How can an antibody grip a surface where leucines lie among histidines, charged side chains and exposed backbone? This site on the bacterial C.SnaBI control protein, formed by helices and adjoining loops, poses that problem: covering nonpolar atoms is favorable, but polar groups buried with them need partners to replace the water they lose.

The target sequence is: MNSLSTAIAQALVKYRHLSHLSQEELADAAGIHRTYVSQIERGLKMPTVAILFKISKALNIRASDLIGEIEGQYAELQD

The starting antibody Fv is: VH: EVQLVESGGGLVKPGGSLRLSCAASGFTFSEYPMHWVRQTPEKRLEWVATIVNNGKIKYFPDSVKGRFTISRDNAKNSLYLQMNSLRAEDTAVYYCARERVESSGRSRGVYDVWGQGTTVTVSS VL: DIVMTQTPLSLSVTPGQPASISCKSSQRLLDDDGDITLNWYLQKPGQSPQLLIYYVSDRASGVPDRFSGSGSGTDFTLKISRVEAEDVGVYYCMQGSFRPYTFGGGTKVEIK

Predicted structure:
């Protein structure tokens, strides 16, 4: 798991928790498989920009908010 | 000092409406999901509503869904509960509660700060 | 809905003696994050509830170490190693894992 996939995973978990959504509930709202949400959150898959937009809509945030959180998490992992 | 102060409780007849307010201070209100929890005269605690930090996602148990609405004004550090079509079983002390949030984002469903409560009595 | 069952309904404890409160959930509380959001609250007389323990065993800030939580699956326990006068009140367990979030019926702790 590289630093960017870790940052994506951490950002997604954070926003999903703040929204009080399970992985299944997020997947249903975003129109993607629950397994894919799980794989992203474990750092095993890198989502496309299109998937990040679907996830952001399901979380009721802007895609720029999600990407900004990813960027912040990534910076922290780089020291 | 982190503080939550509820207001707006009172006596109301069945079918009536009330709006509760919760004033927050001592923390960055806009970063926290917020909740309403009520305590019945029998001293049971019941979760009533949840609102996410940006105000856009809301959850309710079936007992109040469609009758209660939760909202927040992050510029005013304020949380609200609009209660409509009130029933005798809605009689309770209503608390607002702050959700504990870790920087890791792993905290959910933990209420680390509670207000003093405001009393709602629904009676003929 | 997940029913949270507390036993006993009340305890009368000699100061300095231990106390133990059981909380049983009607379903497992382990979520898809691997977390068990099982919390304990104390409501002292005339006060609002306050957080004691979260995530089964983590003490909230300022909570003395005589309070400890444990459990797994559906069976959870709050222990007070030596009960003090300020520990009097009603203790509630609560699950925050699955909506609707639910509380136990409470356990009243009194000093003999």
């Amino acid at each position: 798991m590289n630093s960017l996939s870790t940052a994506i995973a951490q950002a997604l978990v954070k926003y999903r928790h703040l929204s009080h959504l399970s992985q299944e509930e997020l997947a249903d709202a975003a129109g993607i498989h629950r397994t894919y949400v799980s794989q992203i959150e474990r750092g095993l898959k890198m989502p496309t920009v299109a998937i990040l937009f679907k996830i952001s809509k399901a979380l009721n945030i802007r895609a720029s908010d999600l990407i900004g959180e990813i960027e912040g998490q990534y910076a922290e992992l780089q020291d | 000092e982190v503080q939550l102060v509820e207001s707006g409780g009172g006596l109301v007849k069945p079918g009536g409406s009330l709006r509760l307010s919760c004033a927050a201070s001592g923390f960055t209100f806009s970063e926290y999901p917020m909740h309403w929890v009520r305590q019945t005269p029998e001293k049971r605690l019941e979760w009533v509503a949840t609102i996410v930090n940006n105000g856009k996602i809301k959850y309710f148990p079936d007992s109040v869904k469609g009758r209660f609405t939760i909202s927040r004004d992050n510029a005013k550090n304020s949380l609200y509960l609009q209660m409509n079509s009130l029933r005798a079983e809605d009689t309770a002390v209503y608390y607002c509660a702050r959700e504990r949030v870790e920087s890791s984002g792993r905290s959910r469903g933990v209420y680390d700060v509670w207000g003093q409560g405001t009393t709602v009595t629904v009676s003929s | 809905d997940i029913v949270m069952t507390q036993t006993p309904l009340s305890l009368s404890v000699t100061p300095g003696q231990p106390a133990s409160i059981s909380c049983k959930s009607s379903q497992r509380l382990l979520d898809d994050d691997g977390d068990i959001t099982l919390n304990w609250y104390l409501q002292k007389p005339g006060q609002s509830p306050q957080l004691l323990i979260y995530y089964v065993s983590d003490r909230a800030s300022g909570v003395p170490d005589r309070f400890s939580g444990s459990g797994s699956g559906t069976d959870f326990t709050l222990k007070i190693s030596r009960v003090e006068a300020e520990d009097v009140g009603v203790y509630y367990c609560m699950q925050g894992s699955f909506r609707p979030y639910t509380f136990g019926g409470g356990t009243k702790v009194e000093i003999k």

Residues are numbered sequentially along each chain, without a standard antibody scheme. All structures and outcomes here are computed, and none is confirmed by experiment. Each candidate is compared with its parent, the best design up to that point.

## Heavy-chain 99 and 107

What happens with serine in place of heavy-chain Glu99 and leucine in place of heavy-chain Ser107? Predicted binding is greatly reduced. In the parent, the glutamate packs against target His20 and hydrogen-bonds to it, while the serine only grazes target His17. The candidate has no reliable pose to inspect. Losing the glutamate is a plausible cause, but the replacements cannot be separated.

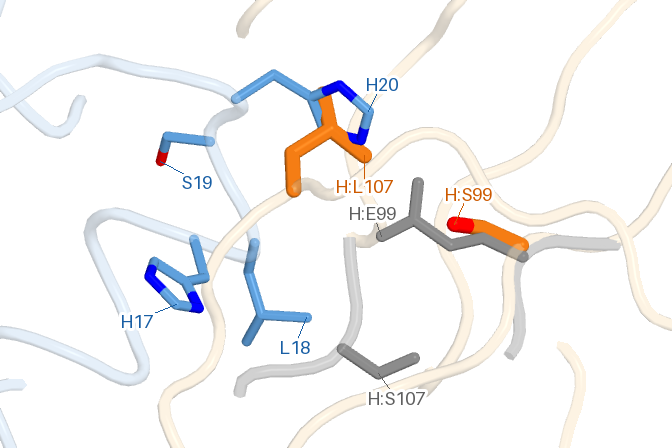
Serine in place of heavy-chain Glu99 and leucine in place of heavy-chain Ser107 are overlaid on the parent's pose, with old side chains gray, new ones orange and target His17 to His20 blue. Each close-up shows one of several predicted models, with close polar atoms joined by dashes; some don't hold up in repeat predictions, and the text doesn't count them.

## Heavy-chain 50 and 59

How does the antibody fare with glutamate in place of heavy-chain Thr50 and leucine in place of heavy-chain Tyr59? The modelled interaction gets much weaker. Both original residues rest against target His20, and the tyrosine also hydrogen-bonds to the backbone of target Ser19. The new arrangement is uncertain, though burying a charge while removing a ring could spoil this fit.

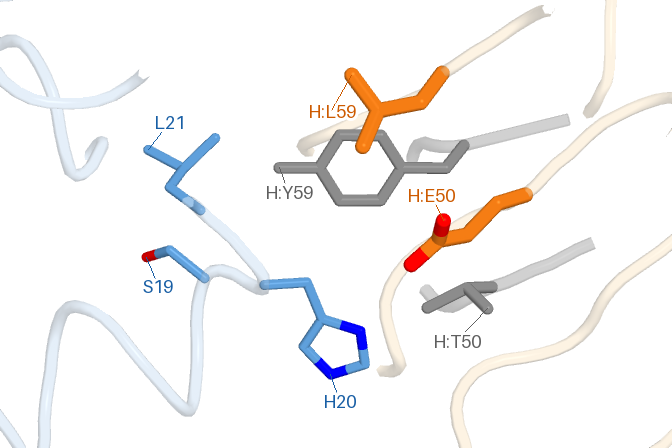
Glutamate in place of heavy-chain Thr50 and leucine in place of heavy-chain Tyr59 appear with target Ser19, His20 and Leu21.

## Heavy-chain 59 and light-chain 35

What about glutamine in place of heavy-chain Tyr59, with serine in place of light-chain Asp35? The pair is expected to reduce affinity. Glutamine hydrogen-bonds to the backbone of target His20 but lacks the tyrosine's packing, and serine gives up a glancing contact with target His17. The missing ring may matter, although neither replacement is tested alone.

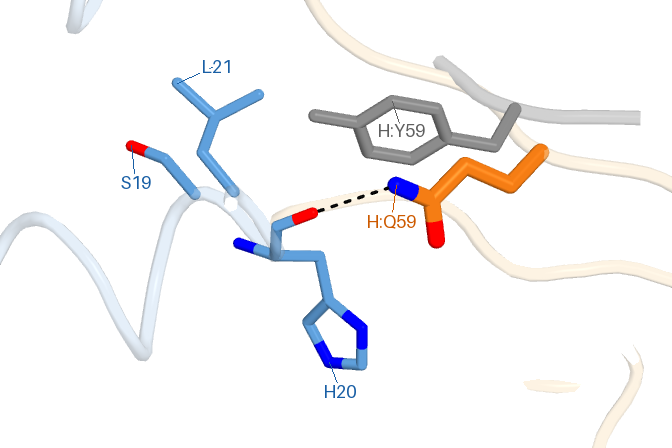
Glutamine in place of heavy-chain Tyr59 appears with target Ser19, His20 and Leu21.

## Heavy-chain 105

Is there room for leucine in place of heavy-chain Gly105? Yes, and predicted binding is essentially unchanged. The backbone keeps its hydrogen bond to target His17, and the new side chain touches target Lys14. That extra contact brings no evident benefit, so the glycine stays.

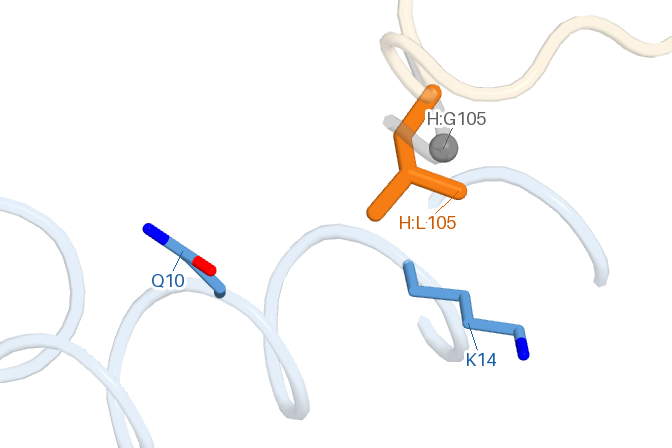
Leucine in place of heavy-chain Gly105 is drawn with target Gln10 and Lys14.

## Heavy-chain 56 and light-chain 101

What follows from histidine in place of heavy-chain Lys56 and methionine in place of light-chain Tyr101? The combination is predicted to be harmful. Histidine adds hydrogen bonds to target Asn60, but target His20 loses the tyrosine's hydrogen bond and packing, along with its contact with heavy-chain Arg108. Those losses seem to outweigh the gains.

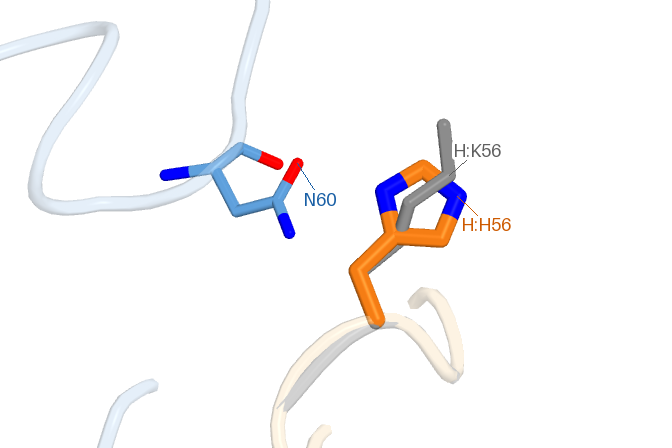
Histidine in place of heavy-chain Lys56 appears with target Asn60.

## Heavy-chain 110

Does aspartate in place of heavy-chain Val110 make a difference? Predicted binding is about the same. Neither residue steadily touches the target, but nearby contacts shift: heavy-chain Arg106 meets target Val13, while heavy-chain Val101 leaves target Leu18. Such exchanges may cancel, and the starting design remains the parent.

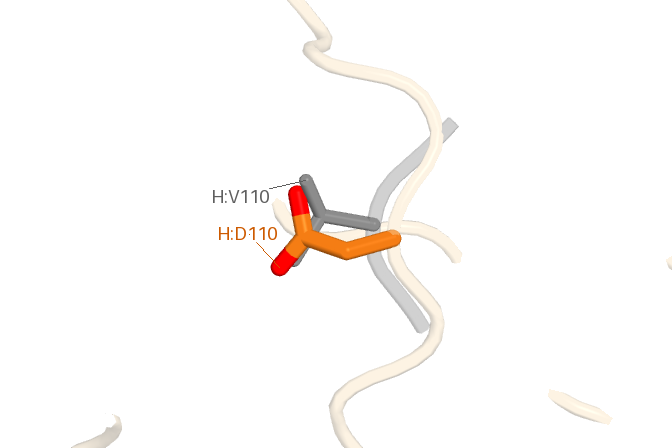
Aspartate in place of heavy-chain Val110 has no target residue near enough to draw.

## Heavy-chain 57 and 101

What comes of arginine in place of heavy-chain Ile57 and isoleucine in place of heavy-chain Val101? Predicted binding is greatly improved, and this candidate becomes the parent. Heavy-chain Ile57 simply lies against target Asn60, whereas arginine hydrogen-bonds to it and to the backbone of target Ala58 while packing against target Leu21. A long carbon stem with a polar tip plausibly suits this mixed surface. The new isoleucine preserves the valine's contact with target Leu18, and either replacement could contribute.

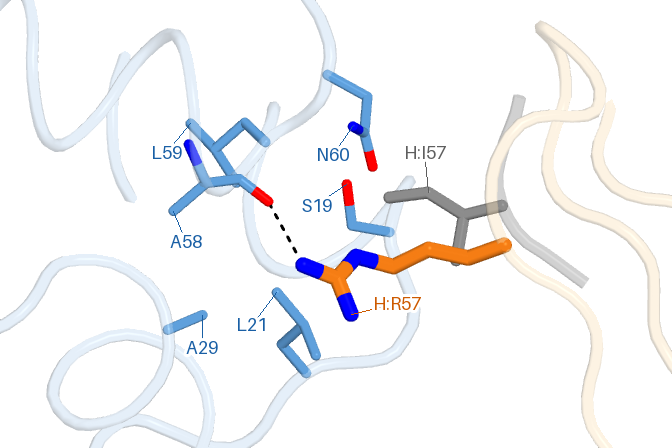
Arginine in place of heavy-chain Ile57 appears among target residues including Leu21, Ala58 and Asn60.

## Heavy-chain 54

Can glutamine serve in place of heavy-chain Asn54? No, the modelled interaction gets far weaker. Asparagine hydrogen-bonds to the backbone of target Asn60, while glutamine makes no lasting contact, and light-chain Tyr101 also stops packing against target His20. Glutamine carries the same amide one carbon farther out, suggesting that exact reach matters.

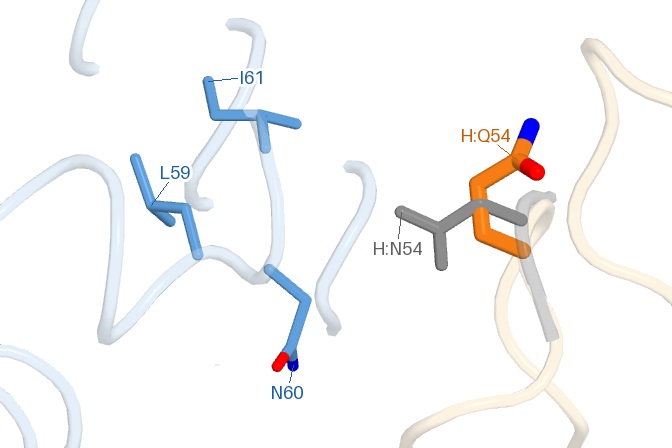
Glutamine in place of heavy-chain Asn54 is drawn with target Leu59, Asn60 and Ile61.

## Heavy-chain 107 and 108

What is the effect of valine in place of heavy-chain Ser107 and glycine in place of heavy-chain Arg108? The pair is predicted to be harmless, though it is not kept. Removing arginine sacrifices packing against target His17 but takes a positive charge away from target Arg16. Valine now covers target His17 and Leu18, and its backbone hydrogen-bonds to the histidine, perhaps compensating.

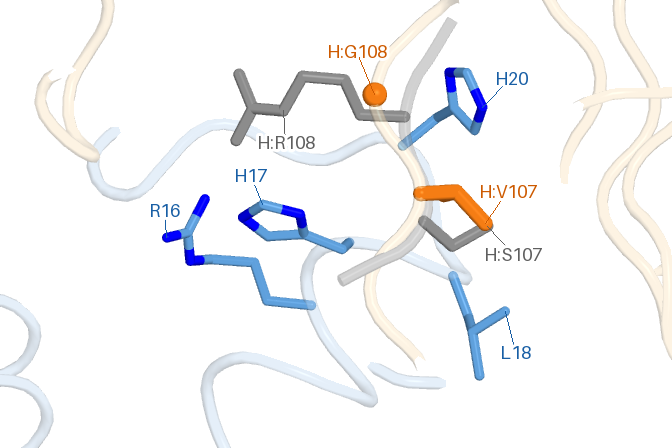
Valine in place of heavy-chain Ser107 and glycine in place of heavy-chain Arg108 appear with target Arg16, His17, Leu18 and His20.

## Light-chain 33

How does phenylalanine do in place of light-chain Asp33? Predicted binding is roughly unchanged, and the parent stays. Aspartate forms a salt bridge with target Arg16 and a hydrogen bond with target His17, but sits near the like charge of target Glu41. The ring instead lies against target Val13, Arg16 and His17, while light-chain Asp32 takes over the salt bridge, which may explain the tolerance.

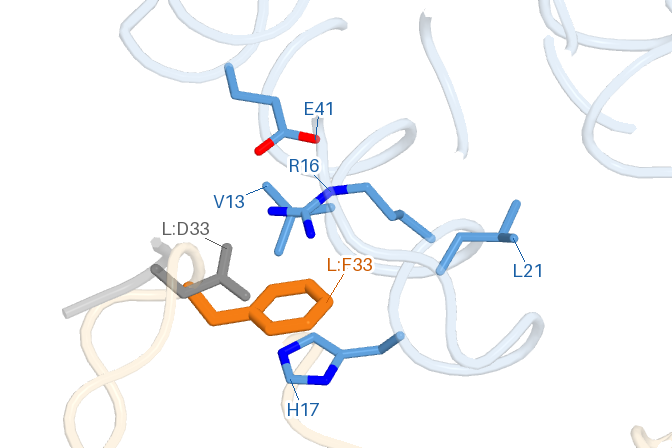
Phenylalanine in place of light-chain Asp33 appears among target residues including Val13, Arg16, His17 and Glu41.

## Heavy-chain 110 in the current parent

What does aspartate in place of heavy-chain Val110 do now? It is expected to enhance affinity and is carried forward. It still makes no steady target contact. However, heavy-chain Arg106 gains packing against target Val13, the backbone of heavy-chain Ser107 bonds to target His17, and heavy-chain Arg108 no longer crowds the like charge of target Arg16. This time heavy-chain residue 101 keeps hold of target Leu18. The benefit appears indirect and dependent on the surrounding sequence.

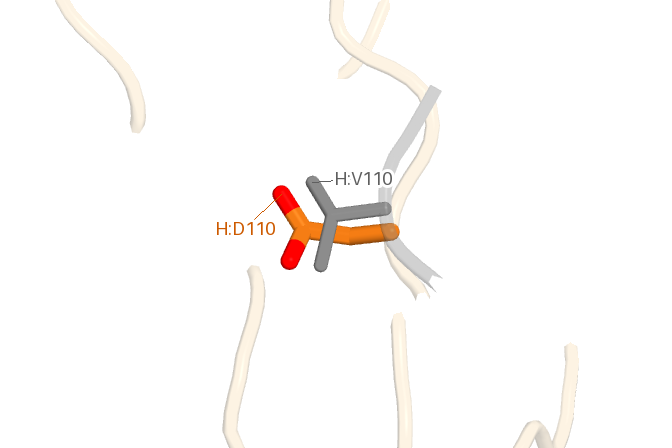
Aspartate in place of heavy-chain Val110 is shown with no target residue in drawing range.

## Heavy-chain 106 and light-chain 33

Where do tyrosine in place of heavy-chain Arg106 and threonine in place of light-chain Asp33 lead? Predicted binding is sharply reduced. Both original hydrogen bonds to target His17 vanish, as does the salt bridge to target Arg16. Tyrosine contacts target Gln10 and Val13, and threonine touches target Gln23. Since phenylalanine is tolerated at light-chain 33, losing the aspartate is unlikely to be the whole explanation.

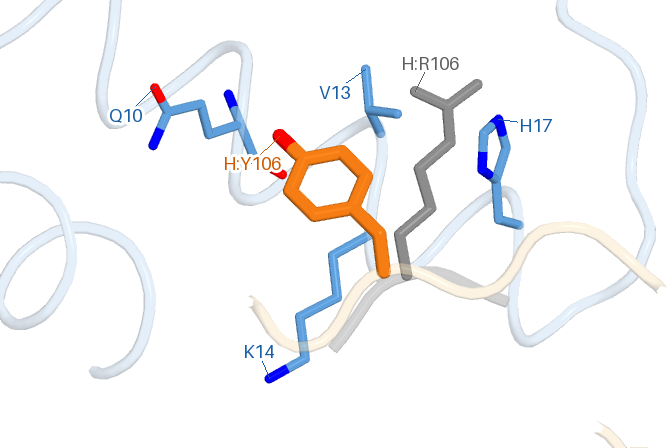
Tyrosine in place of heavy-chain Arg106 appears with target Gln10, Val13, Lys14 and His17.

## Heavy-chain 52

What changes with glycine in place of heavy-chain Val52? The replacement is predicted to be very harmful. Valine sits against target Ser19, whereas glycine only brushes target Leu18. Heavy-chain Asn53 gains contacts with that leucine, but these apparently cannot offset the missing bulk or added flexibility.

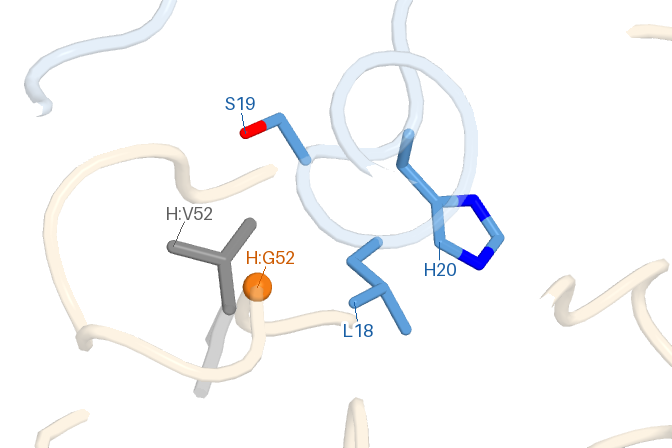
Glycine in place of heavy-chain Val52 is drawn with target Leu18, Ser19 and His20.

## Heavy-chain 56

How does the interface respond to aspartate in place of heavy-chain Lys56? The modelled interaction gets much weaker. Both side chains touch target Asn60, although heavy-chain Arg57 loses its hydrogen bond to that residue. Reversing the charge may disturb the neighboring arginine, but the contacts do not explain so large a loss.

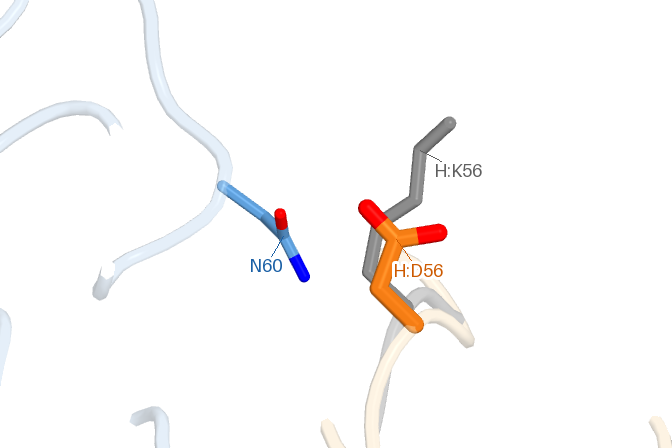
Aspartate in place of heavy-chain Lys56 appears with target Asn60.

## Heavy-chain 59 and 99

What results from phenylalanine in place of heavy-chain Tyr59 and tyrosine in place of heavy-chain Glu99? Predicted binding is improved, and both are kept. Each position gives up hydrogen bonding but still packs against target His20, which gains a contact with heavy-chain Pro33 and a hydrogen bond with heavy-chain His35. Aromatic walls with a polar partner seem to suit this histidine, though the credit cannot be divided. Heavy-chain Arg57 loses its bond to target Asn60 here too, so that bond appears dispensable.

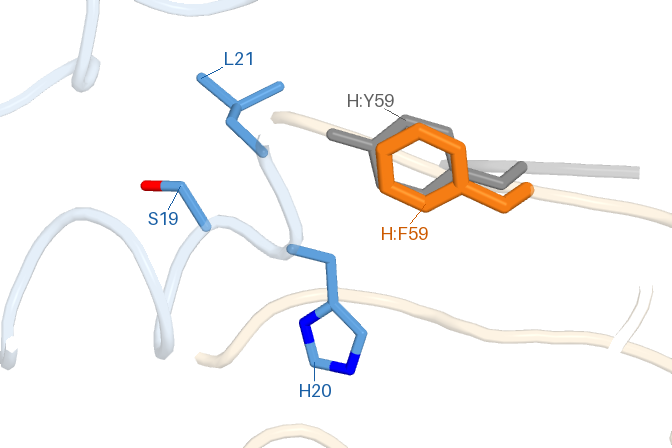
Phenylalanine in place of heavy-chain Tyr59 appears with target Ser19, His20 and Leu21.

## Heavy-chain 54 and light-chain 35

How do glycine in place of heavy-chain Asn54 and phenylalanine in place of light-chain Asp35 fare? They are expected to reduce affinity severely. In this parent, the asparagine hydrogen-bonds to the backbone of target Asn60 and the aspartate to target His17. Neither new side chain can make such bonds, but without a trustworthy pose that explanation is tentative.

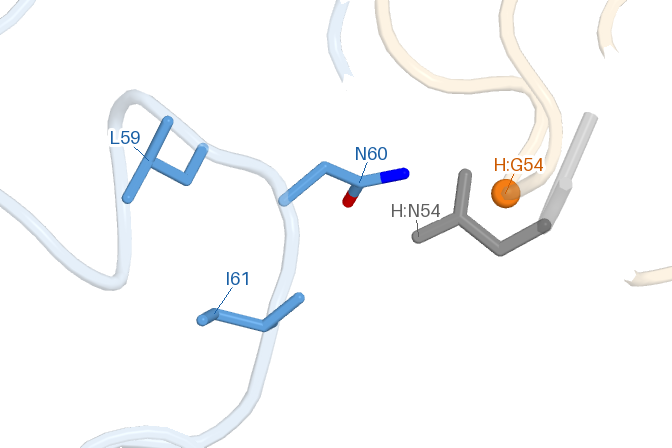
Glycine in place of heavy-chain Asn54 is drawn with target Leu59, Asn60 and Ile61.

## Heavy-chain 33 and light-chain 35

What happens with isoleucine in place of heavy-chain Pro33 and arginine in place of light-chain Asp35? Predicted binding is greatly reduced. The proline nestles against target Leu18 and His20, and the aspartate bonds to target His17. Altered shape or reversed charge could be responsible, but the candidate's placement is too uncertain to tell.

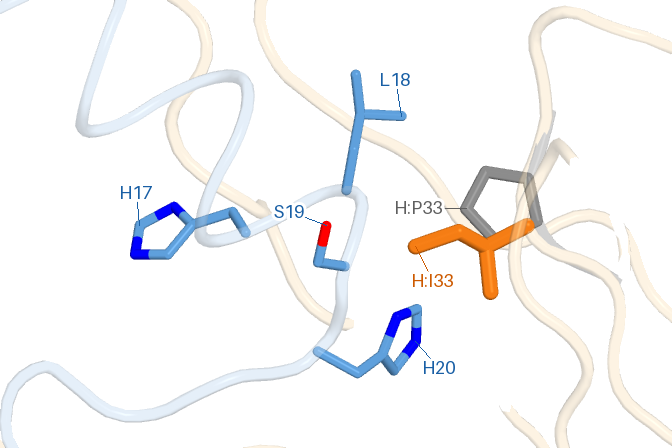
Isoleucine in place of heavy-chain Pro33 is overlaid on the parent's pose with target His17 to His20.

## What the predictions favor

The best design has five heavy-chain replacements: arginine in place of Ile57, phenylalanine in place of Tyr59, tyrosine in place of Glu99, isoleucine in place of Val101 and aspartate in place of Val110. Its interface is modelled with confidence, and its predicted binding is greatly improved over the start.

Its sequence is: VH: EVQLVESGGGLVKPGGSLRLSCAASGFTFSEYPMHWVRQTPEKRLEWVATIVNNGKRKFFPDSVKGRFTISRDNAKNSLYLQMNSLRAEDTAVYYCARYRIESSGRSRGDYDVWGQGTTVTVSS VL: DIVMTQTPLSLSVTPGQPASISCKSSQRLLDDDGDITLNWYLQKPGQSPQLLIYYVSDRASGVPDRFSGSGSGTDFTLKISRVEAEDVGVYYCMQGSFRPYTFGGGTKVEIK

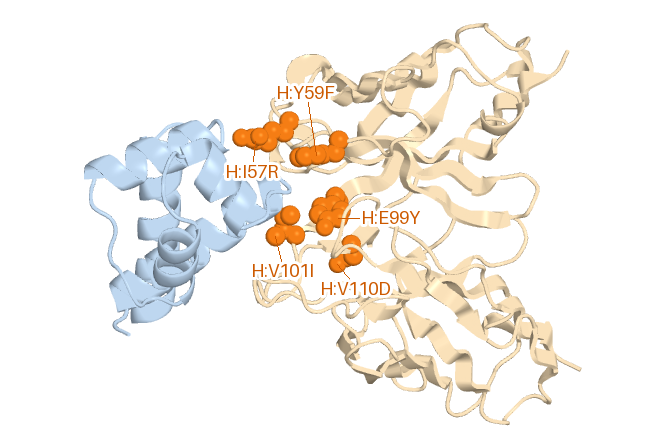
The whole complex shows the target in pale blue, the antibody in pale orange and the replaced side chains as orange spheres.

The predictions favor enclosing target His20 with aromatic rings at heavy-chain 59 and 99, compact heavy-chain Pro33 and Thr50, and a hydrogen-bond partner in heavy-chain His35. Alongside, they favor branched nonpolar residues at heavy-chain 52 and 101, covering target Ser19 and Leu18 respectively. Around target Asn60, they prefer the short amide of heavy-chain Asn54 and long, positive side chains at heavy-chain 56 and 57.

Polar contacts complete the interface: light-chain Asp35 meets target His17, light-chain Arg99 pairs with target Glu25, and light-chain Asp33 pairs with target Arg16 and Arg34, although an earlier parent tolerates phenylalanine there. Heavy-chain 105, 107 and 108 also allow some variation, and aspartate at heavy-chain 110 helps depending on context. The predictions argue against lengthening heavy-chain Asn54, removing the side chain of heavy-chain Val52 or making heavy-chain 56 acidic. Less directly, they warn against taking partners from target His17 or His20 without supplying others.